An arginine on one loop of the target, an HD domain-containing protein from Eubacteriales, is held from two directions by the starting nanobody: a framework tyrosine hydrogen-bonds to it, and a CDR3 aspartate pairs with its charge. The binding effects described here, like the structures behind them, are computed and have not been measured.

Target sequence: MIFDNFSYIKTEPLSGDIRTDVKNILLINGRSNTYIHVANVADRNALISKTYDLDHDKCVIAGLLHDISAVIRPEDMLKYAYENRLEVCEAERKYPFLLHQRLSKICAVEYFNISDEEILSAIECHTTLKKCPSKYEMSLFIADKLAWDREGLPPFYEEVNAALDISLEAACYKYMEYMVDNDMILCPHDNWIEAYEQLKNMGEIA

Starting nanobody: EVQLVESGGGLVQAGGSLRLSCVASGINLEFYPLAWYRQPPGNERDWVATILLDGTKYADSVKGRFTVSRDNAKNTLYLQMNSLEPEDTATYYCWDDFGRIWGQGTLVTVSS

Structure prediction before any mutation:
Amino acid sequence: MIFDNFSYIKTEPLSGDIRTDVKNILLINGRSNTYIHVANVADRNALISKTYDLDHDKCVIAGLLHDISAVIRPEDMLKYAYENRLEVCEAERKYPFLLHQRLSKICAVEYFNISDEEILSAIECHTTLKKCPSKYEMSLFIADKLAWDREGLPPFYEEVNAALDISLEAACYKYMEYMVDNDMILCPHDNWIEAYEQLKNMGEIA
Amino acid sequence: EVQLVESGGGLVQAGGSLRLSCVASGINLEFYPLAWYRQPPGNERDWVATILLDGTKYADSVKGRFTVSRDNAKNTLYLQMNSLEPEDTATYYCWDDFGRIWGQGTLVTVSS
């Protein structure tokens, strides 16, 4: 089980209520701010689920679990990936924190016994998105950006929210366009680049 | 236990310089996406600069005047602020974007 690889991670028996279990694990590992974030993302993703007729419980679970690997130190993520023969791309090698999305999926499977592929795939690409994204993947990607846990609203909030009234694809594209136009990406992941180019081409046709 | 502690704030004349420090404990600062934010009196926190490994980004309002840097041996993040203006008056915060942890802040007052 993934947590057994890290002597500093504390665990407790699961209650069977996912929100309680995620909160408890994050809090006992000193990550209360991460719990506030994932709870806000889960709540926002639940709202999107109503608009786009997605499964409410899947969207809540994906939101709660998407950053569960935050209990793992970033400097340990790359070593874990190599020892477990995960393929590591150049962006992940240079910026190991990008592995948190893939490790959160592994935590969801191994510790929380999640088997739903729509939940797991959304978690696995929640930072980078990917080419031909599902509605669950786009929903979580956007919920994560809009559920701002800092003071005020994100600078892209009005534009992304307006685009979200049109489609999930439009919202994802508007956020990505903001990041490109403002030169805010240090080393883009290949999945991010491919998703952006695909969504950009869709917007140019429409 | 992760903590970020800022220091180096104070009163400075317009056109002056200050160097802020943020000392990290409980994390290896080298591998974390770190940022400086500032909160002007009565306003929200504004992004100032980000550093991750050897990559840096700056808000337009501070480009060319502020420089973010890191000393991995001292586990310390720095903000060198030059050509200070009264509009730079704020409490400056160190932020760990991965851990979602703020420092306590250090006040910078720039007098005209």
């Amino acid at each position: 089980m993934i947590f057994d690889n890290f002597s500093y991670i504390k665990t407790e028996p699961l209650s069977g209520d996912i929100r309680t279990d995620v909160k408890n694990i994050l809090l006992i590992n000193g990550r209360s701010n991460t719990y506030i974030h994932v709870a806000n993302v889960a709540d926002r993703n639940a709202l999107i689920s109503k608009t786009y007729d997605l499964d409410h419980d899947k969207c809540v679970i994906a939101g709660l679990l998407h950053d569960i690997s935050a209990v793992i130190r970033p400097e340990d993520m790359l070593k874990y990936a190599y020892e477990n023969r995960l393929e590591v791309c150049e962006a992940e090698r240079k910026y190991p924190f990008l592995l948190h999305q893939r490790l959160s999926k592994i935590c969801a499977v191994e510790y929380f016994n999640i088997s739903d592929e729509e939940i797991l795939s959304a978690i696995e690409c929640h930072t980078t998105l990917k080419k031909c994204p599902s509605k669950y993947e786009m929903s979580l990607f956007i919920a994560d950006k809009l559920a701002w846990d800092r003071e005020g609203l994100p600078p892209f909030y009005e534009e992304v929210n307006a685009a979200l009234d049109i489609s999930l694809e439009a919202a994802c594209y508007k956020y990505m366009e903001y990041m490109v136009d403002n030169d805010m990406i240090l080393c883009p992941h290949d999945n991010w680049i491919e998703a952006y180019e695909q969504l950009k081409n869709m917007g140019e046709i429409a | 236990e992760v903590q970020l502690v800022e220091s180096g704030g104070g009163l400075v004349q317009a056109g002056g310089s200050l160097r802020l420090s943020c000392v990290a404990s409980g994390i290896n600062l080298e591998f974390y996406p770190l940022a400086w934010y500032r909160q002007p009196p009565g306003n929200e926190r504004d992004w100032v600069a980000t550093i991750l490994l050897d990559g840096t980004k700056y808000a337009d309002s501070v480009k060319g005047r502020f420089t973010v840097s890191r000393d991995n041996a001292k586990n310390t993040l720095y903000l060198q602020m030059n050509s200070l203006e009264p509009e730079d008056t704020a409490t400056y915060y160190c932020w760990d974007d991965f851990g979602r942890i703020w420092g306590q802040g250090t006040l910078v007052t720039v007098s005209s």

Numbering runs sequentially along each chain and follows no antibody scheme. The arginine is target R150, and its partners are binder Y37 and D97. Elsewhere in CDR3, R100 reaches target N33, H37 and D149, while F98 lies against target A70, P74 and M77. CDR1 meets target P74 and E75, and CDR2 covers target Y95, F97, D183 and L186. Swaps are always in the binder, and each variant is built on and compared with the baseline, the best design up to that point.

With L52F+G55D+G99N, predicted affinity increases. In CDR2, F52 keeps the leucine's contacts with target Y95 and L186 and trades F97 for P96, while D55 adds a salt bridge to target K94. In CDR3, N99 hydrogen-bonds to target R31, which the glycine only grazed. Binder Y32 also gains a hydrogen bond to target E75. Side chains that find polar partners where glycines stood plausibly help, though no swap can be credited alone. All three enter the baseline.

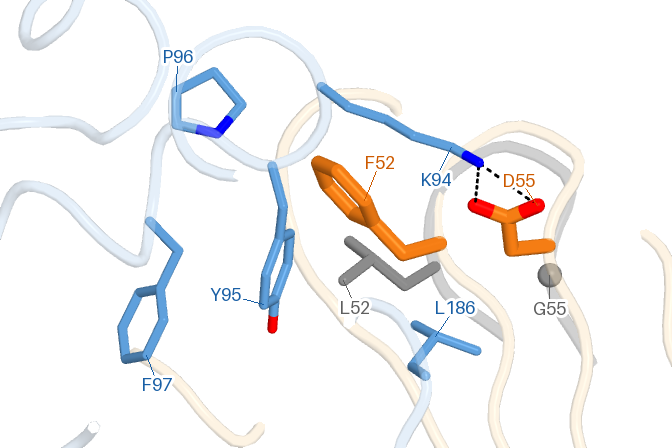
L52F and G55D near target K94, Y95, P96, F97 and L186, with old side chains gray, new ones orange and target residues blue. Here and below, any dashes link polar atoms that lie close in one sampled model; the text counts only contacts that most of the models share.

Y32W+R100L has a strongly negative predicted effect. In the baseline, binder R100 forms salt bridges with target D67 and D149 and a hydrogen bond with H37. Leucine keeps the backbone bond to target N33 and the packing, but has no charge or side-chain donor to offer. In CDR1, W32 reaches target F97 but loses the tyrosine's bond to E75. The missing polar contacts are the likely cost.

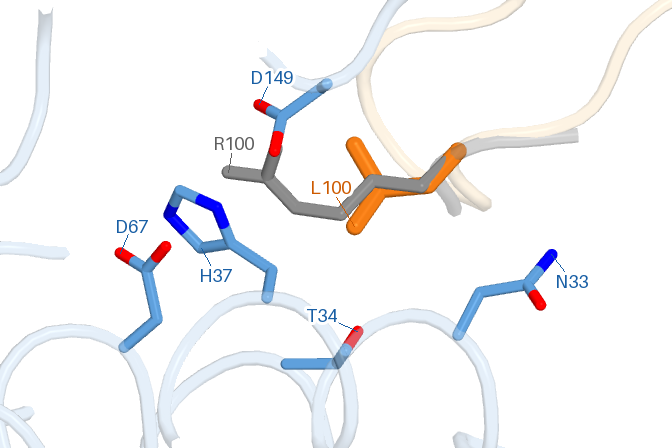
R100L among target N33, T34, H37, D67 and D149.

The modelled interface deteriorates with Y32H+D55E+R100K. Binder K100 keeps the salt bridge to target D149 but loses D67 and the H37 hydrogen bond, suggesting that a single amino group cannot span what arginine's broad guanidinium does. Binder H32 still touches target P74 but no longer bonds to E75. The longer E55 retains the bridge to target K94 and adds a bond to Y95, yet the variant falls short.

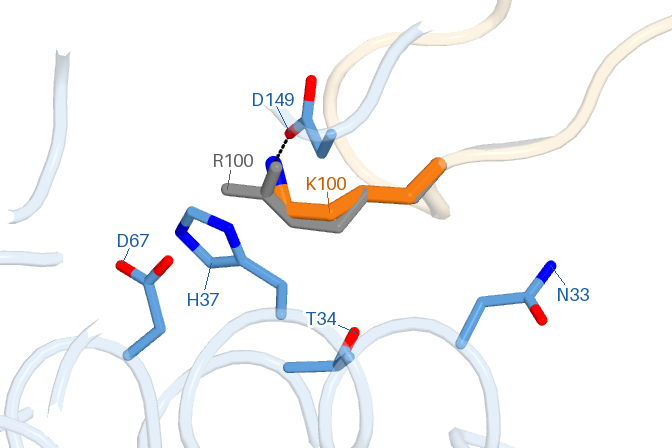
R100K with target N33, H37, D67 and D149.

For F31Q+P33T+R100Y, predicted affinity decreases sharply. Binder Y100 hydrogen-bonds to target H37 and D67, but both salt bridges and the backbone bond to N33 disappear. In CDR1, Q31 rests on target E75 as the phenylalanine did, and T33 only brushes target F97 and L186. Binder Y32 and Y37 also lose their bonds to target E75 and R150, so the damage appears to spread beyond the swapped positions.

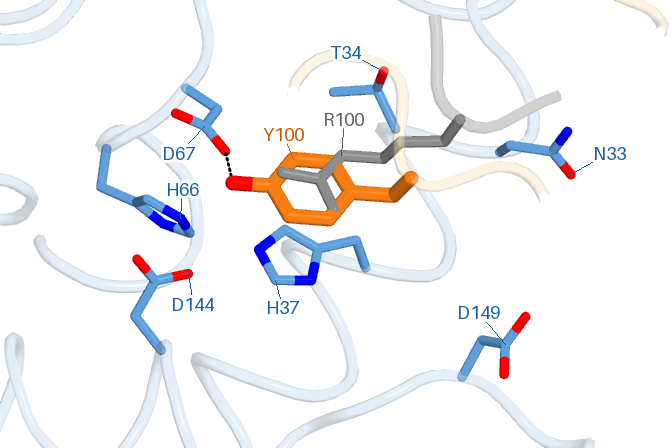
R100Y beside target N33, H37, H66, D67, D144 and D149.

F98Y+N99D has a negative predicted effect. Binder Y98 keeps the phenylalanine's packing and adds hydrogen bonds to the backbone of target S69 and I72, while D99 turns the hydrogen bond with target R31 into a salt bridge. These local gains do not explain the result. Losses elsewhere may contribute, including the bond from binder Y32 to target E75 and the bridge from binder K63 to target D183.

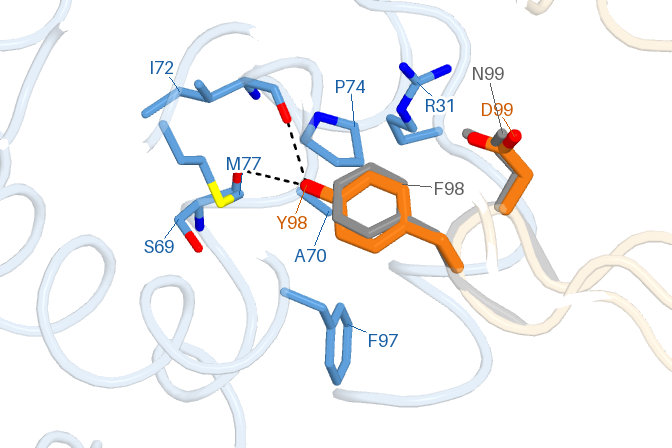
F98Y and N99D with target R31, S69, A70, I72, P74, M77 and F97.

The variant F31M+F52W makes the modelled interface deteriorate markedly. Binder M31 stays on target E75, and W52 keeps target Y95 and L186 while exchanging P96 for F97. Binder K57 slips off target I185. Such modest shifts leave the size of the drop unexplained, though a flexible methionine or a bulkier indole may fit less well than phenylalanine.

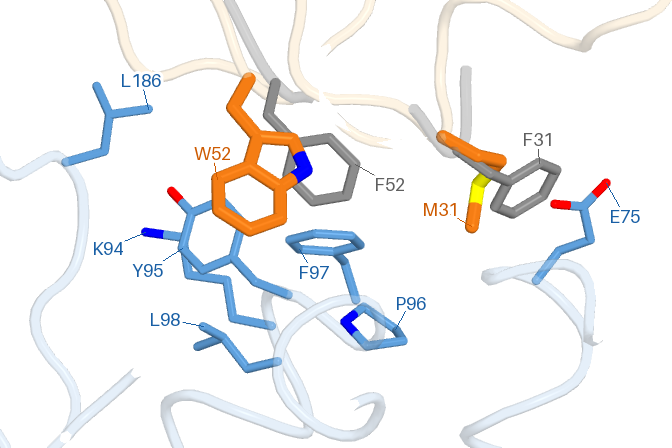
F52W and F31M near target E75, Y95, P96, F97 and L186.

Predicted affinity decreases with Y32H+I51L+I101L. Binder positions 51 and 101 make only glancing contact, with target L186 and N33 respectively, before and after the swaps. The clearest change is again binder H32, which keeps target P74 but loses the bond to E75, probably because histidine lacks the reach of the tyrosine hydroxyl.

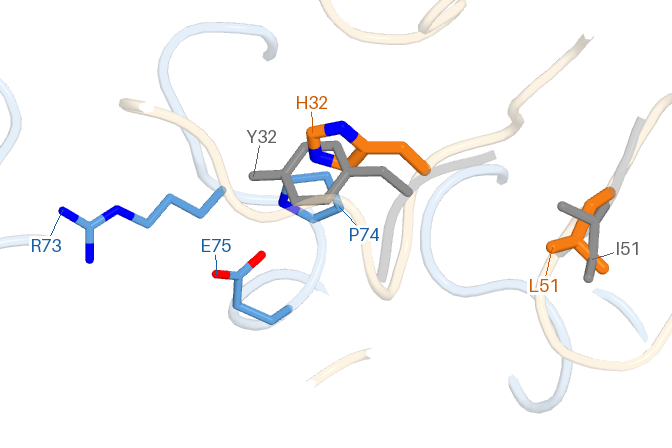
Y32H and I51L, with target R73, P74 and E75 drawn.

With N28D+L53R+F98I, the modelled interface improves. Binder R53 hydrogen-bonds to the backbone of target K94, a residue the leucine hardly reached. Binder I98 gives up target A70 and M77 but keeps P74, touches F97 and makes a backbone bond to R31. In CDR1, D28 has no stable contact, while F31 spreads onto target P74 and P96. The new CDR2 bond is one plausible source of the gain, but the contributions cannot be separated. This variant becomes the baseline.

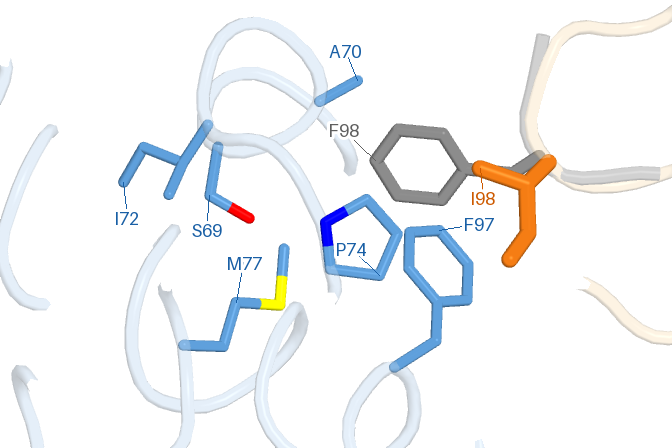
F98I among target S69, A70, I72, P74, M77 and F97.

E30D+I98F has a positive predicted effect. The restored binder F98 again covers target A70, P74 and M77, at the expense of the isoleucine's contacts with R31 and F97. Binder position 30 has no lasting contact with either acid, but nearby D28 now packs against target E75 and forms a backbone hydrogen bond with it. The ring probably fills its hydrophobic patch better, which suggests the previous gain came despite the isoleucine. Both swaps are carried forward.

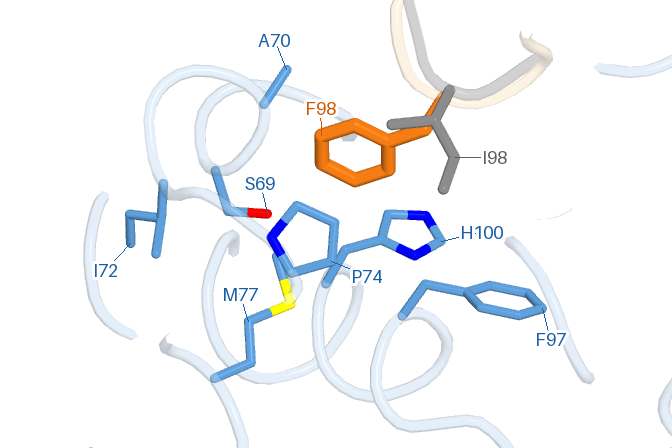
I98F with target A70, P74, M77, F97 and H100.

F31N+P33D+K57N makes predicted affinity decrease steeply, and the nanobody can no longer be placed reliably on the target. In the baseline, binder F31 lies on target P74, E75 and P96, and binder P33 on target F97. Binder K57 runs along target I185 and L186 and pairs with D183. The swaps presumably strip nonpolar packing from two loops and remove a salt bridge, but there are no trustworthy new contacts to inspect.

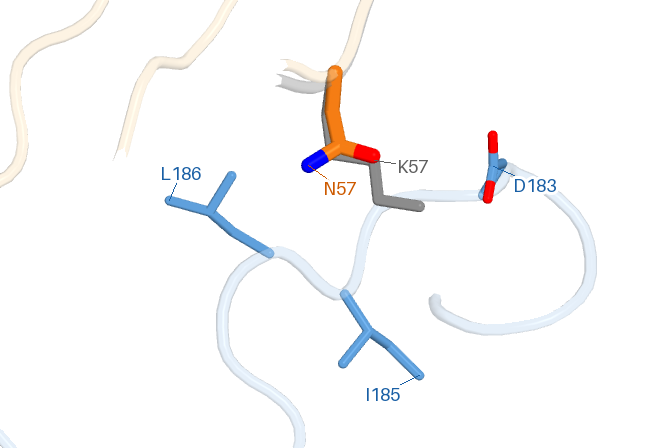
K57N laid onto the baseline pose, next to target D183, I185 and L186.

Under T50F+D55F+R100Y, the modelled interface deteriorates. In CDR2, F50 gains packing on target L186 and F55 lies on I185 and L186, but the aspartate's hydrogen bond to target Y95 is gone and binder K57 leaves L186. Binder Y100 keeps the bonds to target N33 and H37 without either salt bridge. Extra aromatic surface apparently does not repay the lost polar pairing.

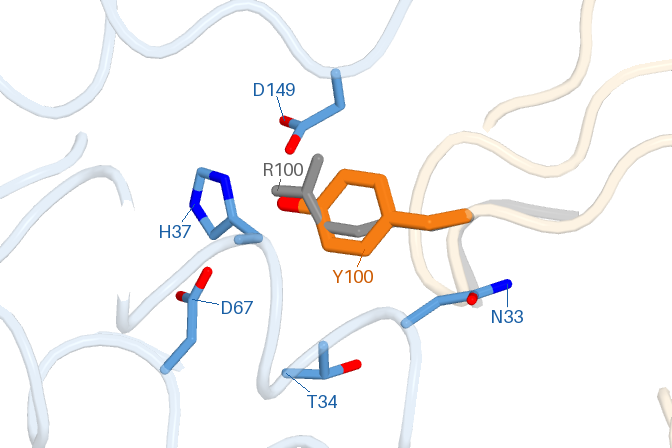
R100Y against target N33, T34, H37, D67 and D149.

The predicted effect of F52W+D55E+R100W is strongly negative. Binder W100 stays on target N33 and H37 but loses the H37 hydrogen bond and both aspartates. Binder W52 gains a bond to the backbone of target K94, while E55 drops the bond to target Y95 and scarcely meets L186. Binder D28 loses its backbone bond to target E75, leaving two like charges close together. Removing the arginine is a likely contributor among several.

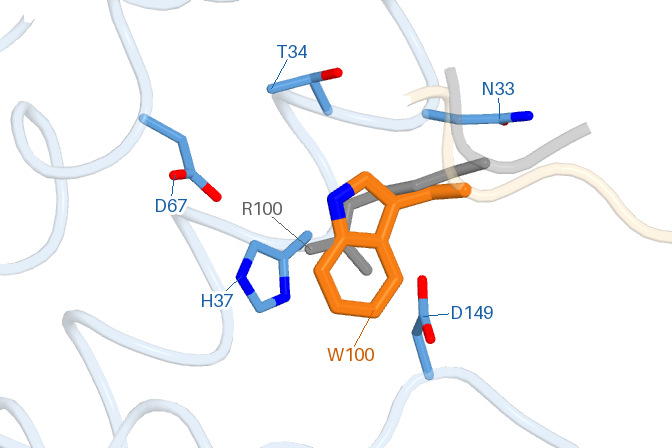
R100W with target N33, H37, D67 and D149.

F31L+D55Y+F98Y brings a large decrease in predicted affinity. Binder L31 keeps only target E75, losing P74 and P96, and Y55 rests on target L186 without bonding to Y95. Binder Y98 shifts from target A70 and M77 toward F97 and this time makes no hydrogen bonds. Binder D28 and Y32 also lose their bonds to target E75, so all three loops seem to fit less closely.

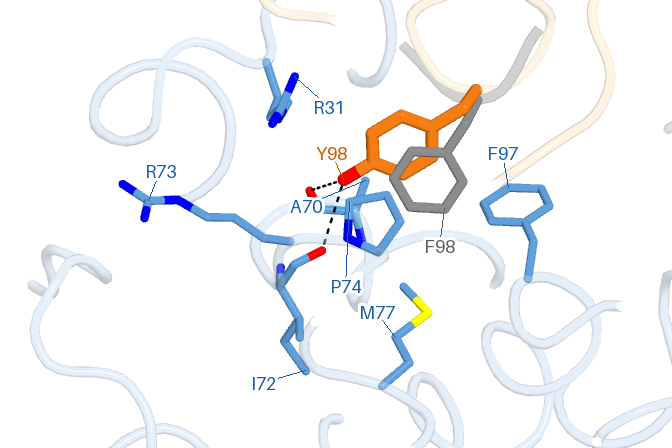
F98Y near target R31, A70, I72, P74, M77 and F97.

With I27K+I51F+F98I, the predicted effect is negative. Binder K27 and F51 make no steady contact where the isoleucines skimmed target E75 and L186. Binder I98 once more leaves target A70 and M77, touching just P74 and F97, and binder D28 loses its backbone bond to target E75. This fits a preference for phenylalanine at 98, although the other swaps could disturb their loops.

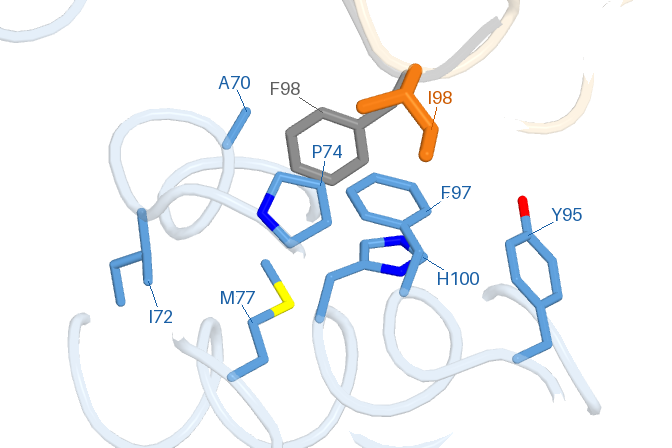
F98I beside target A70, I72, P74, M77, Y95 and F97.

K57F+F98I makes the modelled interface deteriorate. Binder F57 keeps target L186 but loses I185 and the salt bridge to D183, and binder I98 again misses target A70 and M77. Lysine probably suits position 57 because its aliphatic stem packs while its tip pairs with the acid, and phenylalanine offers only packing. The two swaps may share the cost.

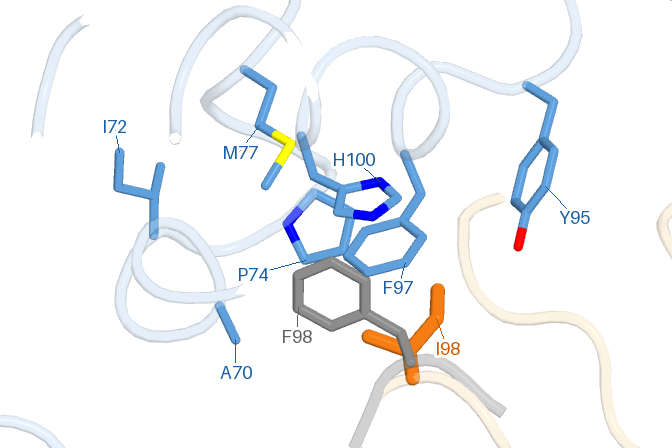
F98I with target A70, P74, M77, F97 and H100.

The best design overall is the baseline established by E30D+I98F. It differs from the start by N28D+E30D+L52F+L53R+G55D+G99N, its interface is modelled with confidence, and its predicted affinity is far higher.

Final nanobody: EVQLVESGGGLVQAGGSLRLSCVASGIDLDFYPLAWYRQPPGNERDWVATIFRDDTKYADSVKGRFTVSRDNAKNTLYLQMNSLEPEDTATYYCWDDFNRIWGQGTLVTVSS

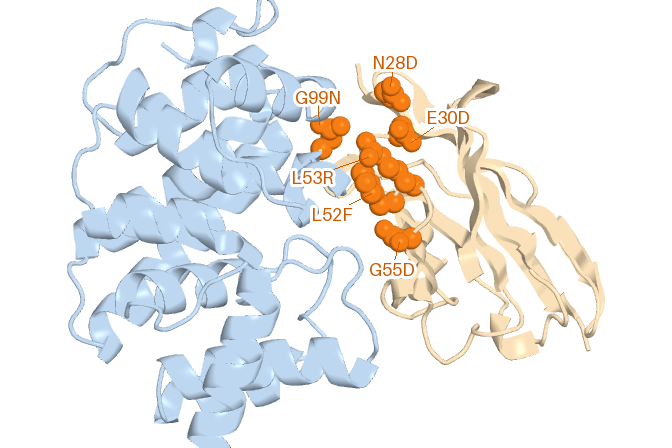
The final complex, with the target pale blue, the binder pale orange and side chains that differ from the start as orange spheres.

The predictions favor a binder that matches this target's charges and covers its nonpolar patches with moderately sized rings, though every preference is inferred from swaps made in combination. In CDR3, they favor arginine at 100 to span target H37, D67 and D149, and phenylalanine at 98 over target A70, P74 and M77. In CDR1, F31 and Y32 cover target P74 and E75, with the tyrosine supplying a hydrogen bond. In CDR2, the favored set is F52 on target Y95 and F97, R53 reaching the backbone of target K94, D55 bonding to target Y95, and K57 pairing with target D183. Binder Y37 and D97 hold target R150 in both the starting and final designs, but are never swapped.

The models disfavor variants that replace binder R100, even with lysine, or that remove the charge at 57, the phenylalanine at 31 or the tyrosine at 32. Tryptophan at 52, tyrosine at 98 and anything larger than aspartate at 55 likewise appear only in variants with lower predicted affinity.